The target is the SCP2 sterol-binding domain-containing protein from Caldalkalibacillus thermarum.

Target sequence: MSVYAVLESVVQRANQSPETLAGLNTVYQFNVSGQSYQVKVENKKAVLAEGCPYQPNCTVQLSDQTFHQLMNGQLNPVTAFMTGKLKIQGDMSQAMKLQNLLKSRL

Starting minibinder sequence: DELAALGFRSEAEAVRFLARVVADPEARRALEREMPLLWEMIRGFIEFVRRNAGRGVLRRNRPQLRRRLAFLVRNYLRFERRRAQ

Structure prediction before any mutation:
Amino acid sequence: MSVYAVLESVVQRANQSPETLAGLNTVYQFNVSGQSYQVKVENKKAVLAEGCPYQPNCTVQLSDQTFHQLMNGQLNPVTAFMTGKLKIQGDMSQAMKLQNLLKSRL
Amino acid sequence: DELAALGFRSEAEAVRFLARVVADPEARRALEREMPLLWEMIRGFIEFVRRNAGRGVLRRNRPQLRRRLAFLVRNYLRFERRRAQ
């Protein structure tokens, strides 16, 4: 399943439960193996975009393999950070909200 | 650079700052409650540095370690400021 398809599924699920997005107003940037995607959450709505059309609040950089390992629960995000497989820029409080949005609901 | 912007004169000073955070039971409780992933990253980073003190792995990986150090310090300071309100 491609990174785009995974993110699209996350966005579709988030929009089916807009109450889980209440109070979230941020742009997440995913740089995955040289490809860029954004999930923008505003007004209880999530939108997937390719590239970098918006100013991100939180950016994560990782490989395709690391992305799928994290999404499948096969890799601990602390381990990924400590080994350099996951790079995080921006506000860590936003990264924790991102983890909740993404965790194992695929 | 980024550590200097945060008020640190050296990597060693910033490491000592985070080491004090790891040793502080109140900081631990607050981080574990509100930012558990940040706590684990700070603790793991300090343990790694202590385990490898005086070894070439720190020197060989210095740019990557400096970036992680700056990220962790910045986010702990943000957390601390938020709690002070």

All structures and binding changes described here are computational predictions, not laboratory observations.

## Step 1: R74A

In the event of R74A, predicted affinity for the target rises sharply over the starting design. Neither arginine nor alanine at this position in binder helix 5 keeps in contact with the target, so contacts do not explain the gain. This variant becomes the reference, the design on which further mutations are made and judged.

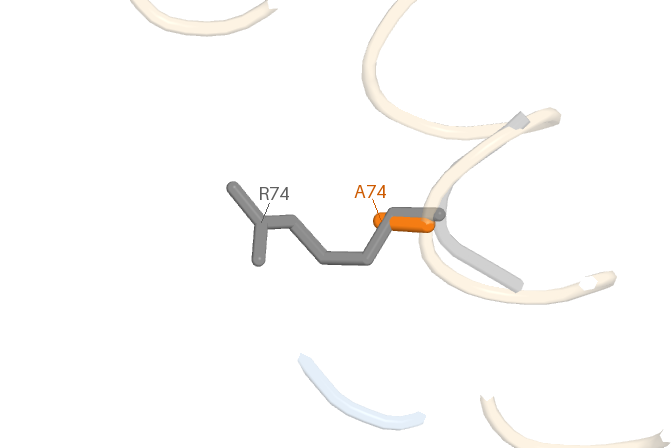
R74A, with no target residue near enough to draw; close-ups show the old side chain in gray, the new in orange and any target residues in blue. Dashes in these pictures mark polar contacts in a single prediction; some don't hold up in repeat predictions, and the text doesn't count them.

## Step 2: Q64R and R68Q

Here's the takeaway for Q64R and R68Q: predicted binding improves. In binder helix 5, Arg64 takes over the hydrogen bond that Arg68 made to the target's Met82 backbone, whereas Gln64 had no lasting contact. Gln68 keeps the packing against target Phe81 and also bonds to its backbone. The added bonding may explain the gain, though neither mutation can be credited alone. Both join the reference.

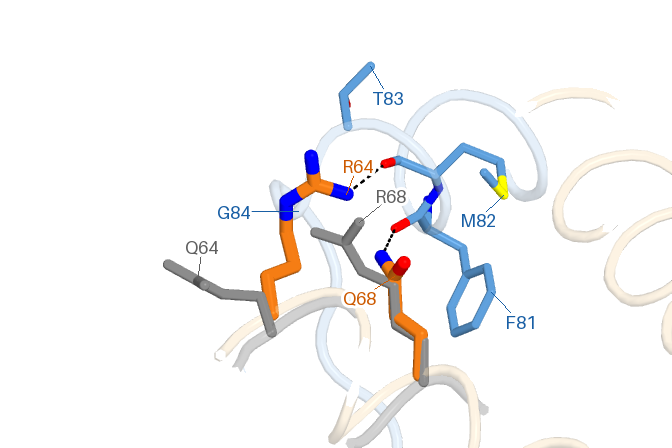
Q64R and R68Q with target Phe81, Met82, Thr83 and Gly84.

## Step 3: L72Y

Under L72Y, the interface is expected to become much weaker. Leu72 in binder helix 5 rests against target Phe81, while the tyrosine variant cannot be placed reliably on the target. A larger ring with a polar tip may not fit there. Leu72 stays.

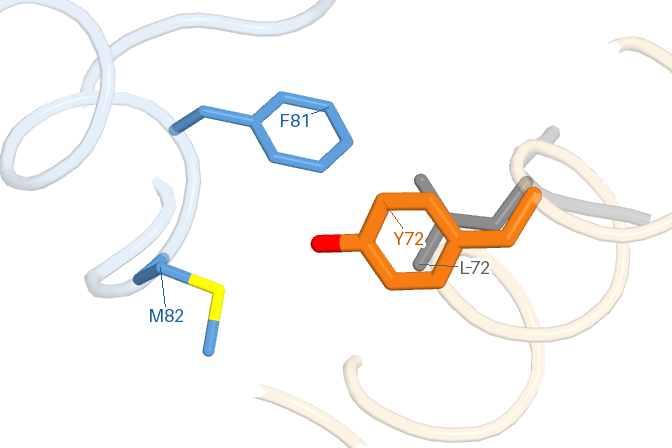
L72Y with target Phe81 and Met82.

## Step 4: F48I

With F48I, the modelled association seems to hold. Isoleucine in binder helix 4 meets target Met82 as phenylalanine does, suggesting that this contact needs no aromatic ring. Binder Gln68 gains a hydrogen bond to the Met82 backbone, without a net benefit. The reference keeps Phe48.

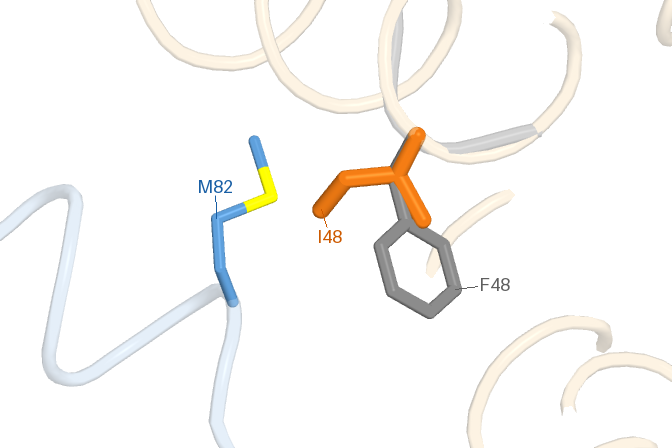
F48I beside target Met82.

## Step 5: M41G and R64I

In the event of M41G and R64I, affinity is predicted to fall steeply. In the reference, binder Met41 lies against target Val78, Phe81 and Met92, and Arg64 bonds to the target's Met82 backbone. The variant has no dependable bound structure. Glycine lacks a side chain for packing and isoleucine's cannot form hydrogen bonds, so either loss could matter. Neither mutation is kept.

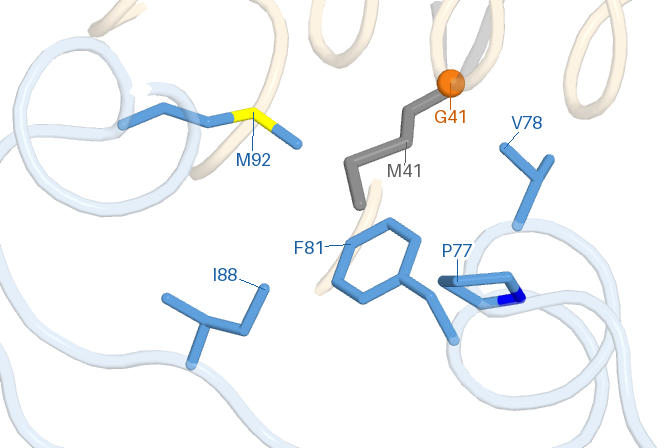
M41G with target Pro77, Val78, Phe81, Ile88 and Met92.

## Step 6: F48L

The takeaway for F48L is that computed binding holds steady. Leucine, like phenylalanine and isoleucine, sits against target Met82, whose flexible side chain appears to accept several hydrophobic shapes. Phe48 again stays.

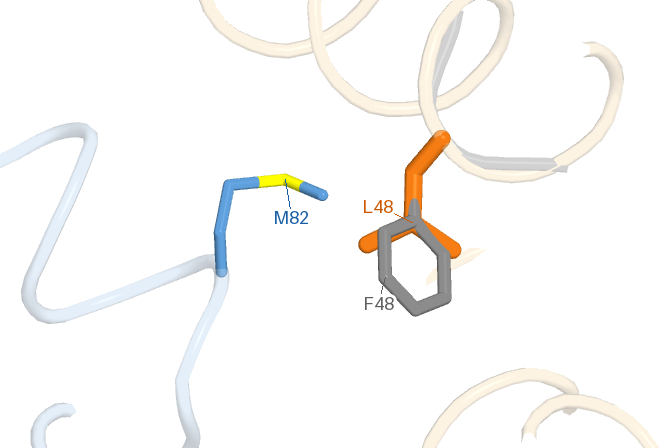
F48L beside target Met82.

## Step 7: L37F

Under L37F, the modelled interface becomes weaker. Leu37 in binder helix 4 touches target Met92 and Met96. Phenylalanine keeps Met92 but trades Met96 for Pro77 and Val78, while binder Gln68 adds a bond to the target's Met82 backbone. Leucine may simply fit between the methionines better, and it is retained.

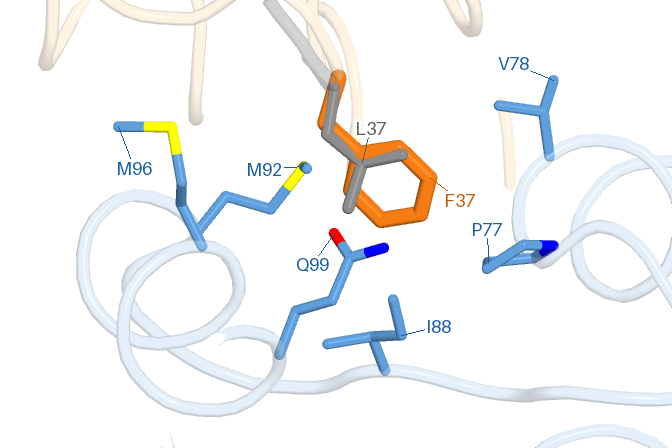
L37F with target residues including Pro77, Val78, Met92 and Met96.

## Step 8: G44A

With G44A, the predicted association improves. Gly44 in binder helix 4 only grazes target Met82, whereas alanine's methyl group settles against it. Alanine also generally favors helices more than glycine does, and both effects may help. Although binder Glu40 loses contact with target Val78, G44A enters the reference.

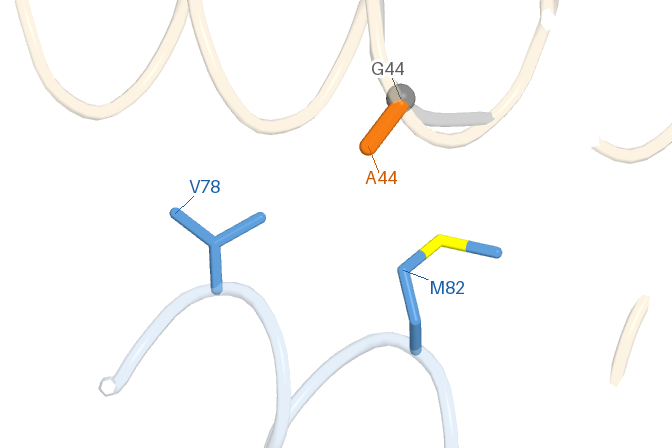
G44A with target Val78 and Met82.

## Step 9: R9G

In the event of R9G, affinity is expected to stay put. This binder loop position makes no sustained target contact as either residue, so removing the charged side chain appears to cost little. The reference keeps Arg9.

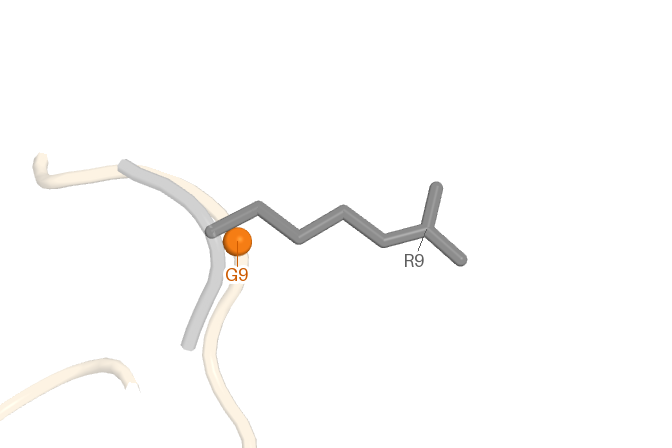
R9G, with no target residue close enough to show.

## Step 10: L72T and N75H

Here's the takeaway for L72T and N75H: predicted binding deteriorates severely. In binder helix 5, Leu72 contacts target Phe81, while Asn75 lies against target Met92 and bonds to the backbone of Gly90 and Met92. The variant's placement is uncertain. Threonine offers less hydrophobic surface and histidine may miss the amide's bonding geometry, but their effects cannot be separated. Both are discarded.

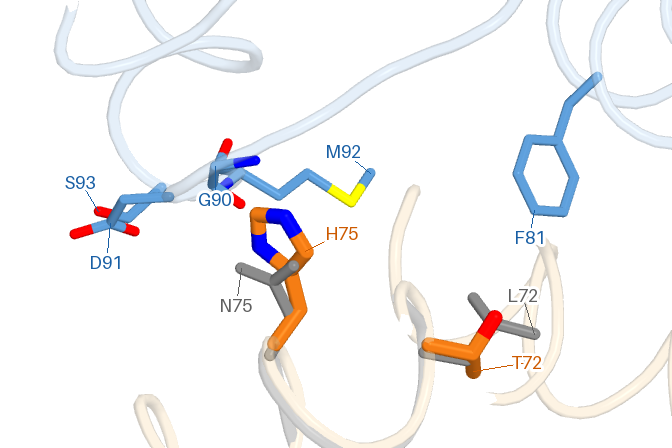
L72T and N75H, laid onto the earlier design's pose, with target Phe81 and Gly90 through Ser93.

## Step 11: M41W

Under M41W, the interface is predicted to become far weaker. Met41 in binder helix 4 now contacts target Phe81 and Met92; tryptophan instead meets Val78, Met92 and Met96 and hydrogen-bonds to Gln99. The binder shifts, bringing its Arg64, Leu65 and Phe71 against target Phe81, Met82 and Ser93, respectively, while its Met35 and Pro36 lose their packing.

The bulky ring probably disrupts the fit more than the new contacts can repay. Met41 stays.

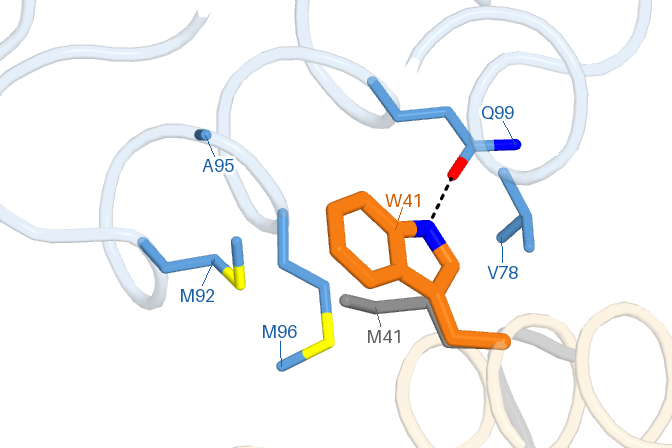
M41W, with the old binder laid onto the new pose, beside target Val78, Met92, Ala95, Met96 and Gln99.

## Step 12: R9G and R55S

With R9G and R55S, the computed association seems to hold. Both positions lie in binder loops and have no persistent target contact before or after, consistent with the result for R9G alone. Neither mutation is carried forward.

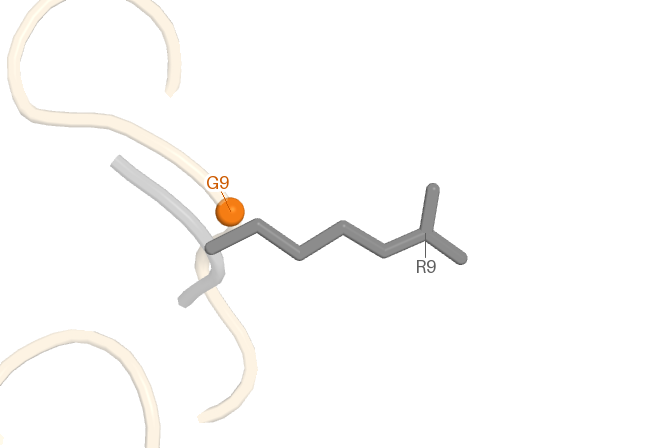
The R9G site, with no target residue within drawing range.

## Step 13: L38M and N75Y

In the event of L38M and N75Y, predicted affinity drops greatly. Binder Leu38 presses against target Met92, but Met38 only brushes Met96. Binder Tyr75 packs against target Met92, Ala95 and Met96 and bonds to the backbone of Ala95 and Met96, giving up Asn75's bonds to Gly90 and Met92.

Binder Leu37 reaches target Gln99, but binder Met35 and Pro36 lose their packing, as under M41W. Tyrosine's bulk may be responsible, though L38M could contribute. The reference is unchanged.

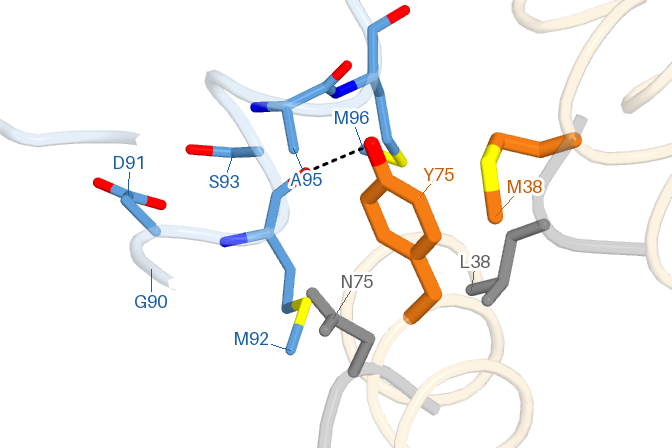
L38M and N75Y with target Gly90 through Ser93, Ala95 and Met96.

## Step 14: R50Q

The takeaway for R50Q is that modelled binding holds steady. Although binder helix 4 supplies much of the interface, neither arginine nor glutamine at this position engages the target consistently. Arg50 remains.

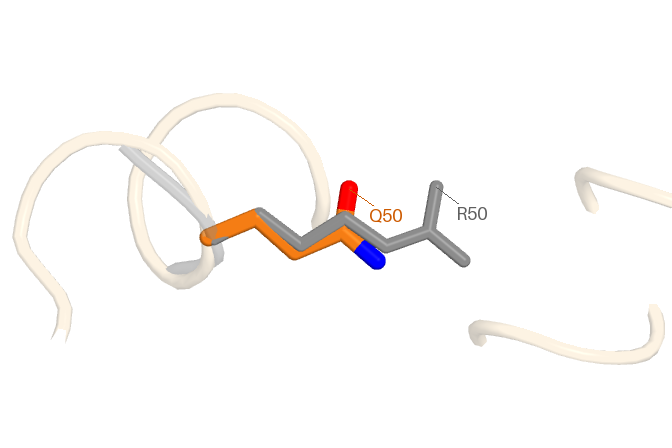
R50Q, with no target residue near enough to draw.

## Step 15: M35N

Under M35N, the interface is expected to become neither stronger nor weaker. Met35, in a binder loop, lies against target Met92 and Ser93, while asparagine only skims these and Met96. This packing seems dispensable, so its loss alone is unlikely to explain steps 11 and 13. The reference keeps Met35.

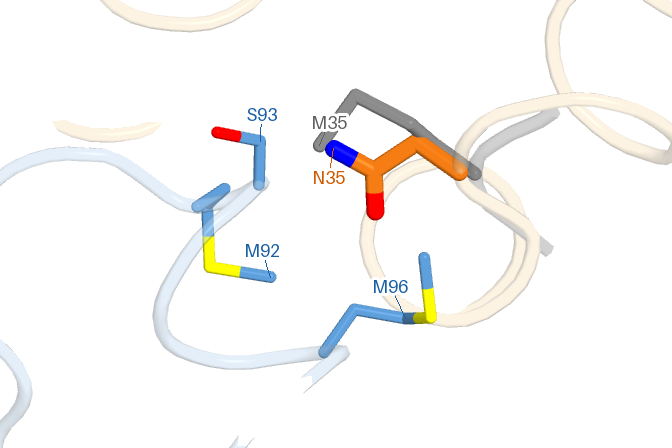
M35N with target Met92, Ser93 and Met96.

## Step 16: A27K

With A27K, the predicted association appears unchanged. Neither residue at this position in binder helix 3 maintains a target contact, so the added charge apparently finds no partner there. Ala27 stays.

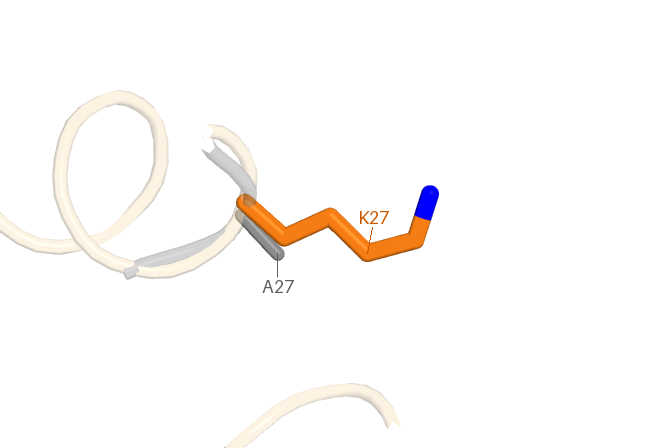
A27K, with no target residue close enough to appear.

## Step 17: F79A

In the event of F79A, computed affinity stays about the same. Despite its size and its place in binder helix 5, Phe79 has no lasting contact with the target, and neither does alanine. The mutation is not adopted.

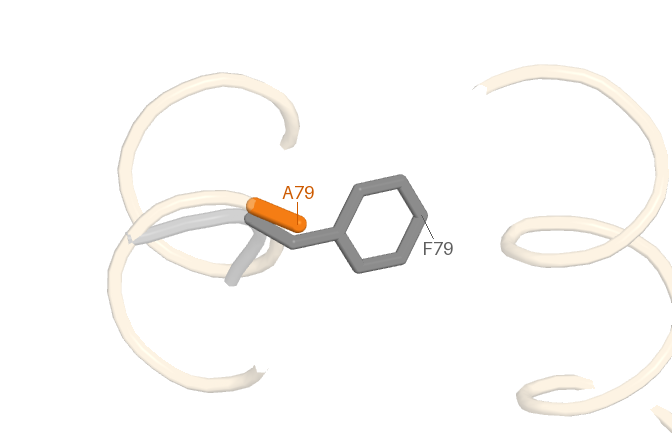
F79A, with no target residue near enough to include.

## The final design and what this target wants

The best design carries G44A, Q64R, R68Q and R74A, and is predicted to bind far better than the starting design, with a confidently modelled interface.

Final sequence: DELAALGFRSEAEAVRFLARVVADPEARRALEREMPLLWEMIRAFIEFVRRNAGRGVLRRNRPRLRRQLAFLVANYLRFERRRAQ

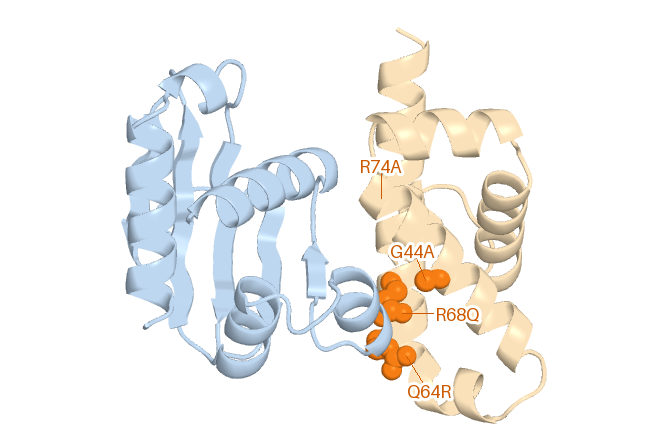
The whole final complex, with the target in pale blue, the binder in pale orange and side chains that differ from the start as orange spheres.

The predictions favor closely fitted hydrophobic side chains over the target's Phe81, Met82, Met92 and Met96. Binder Leu37, Leu38, Met41, Phe45, Phe71 and Leu72 supply much of this surface, although Phe45 and Phe71 are untested. Facing target Met82, binder position 44 does better with alanine than glycine, while position 48 accepts phenylalanine, leucine or isoleucine.

Around this patch, the predictions favor hydrogen bonds to the target's backbone: binder Arg64 and Gln68, tested as a pair, at Phe81 and Met82, and binder Asn75 at Gly90 and Met92. In the final model, binder Arg78 also bonds to target Gly90, and binder Arg82 forms a salt bridge with target Asp91. Alanine is strongly favored over arginine at binder position 74, for reasons the contacts do not reveal.

The predictions argue against the larger aromatic residues tried at binder positions 37, 41 and 72, and against the paired mutations that remove Met41 and Arg64 or replace Asn75. The substitutions tried at binder positions 9, 27, 35, 50, 55 and 79 make little difference. On this target, predicted binding appears to gain more from small additions that preserve the fit than from bulky side chains that rearrange it.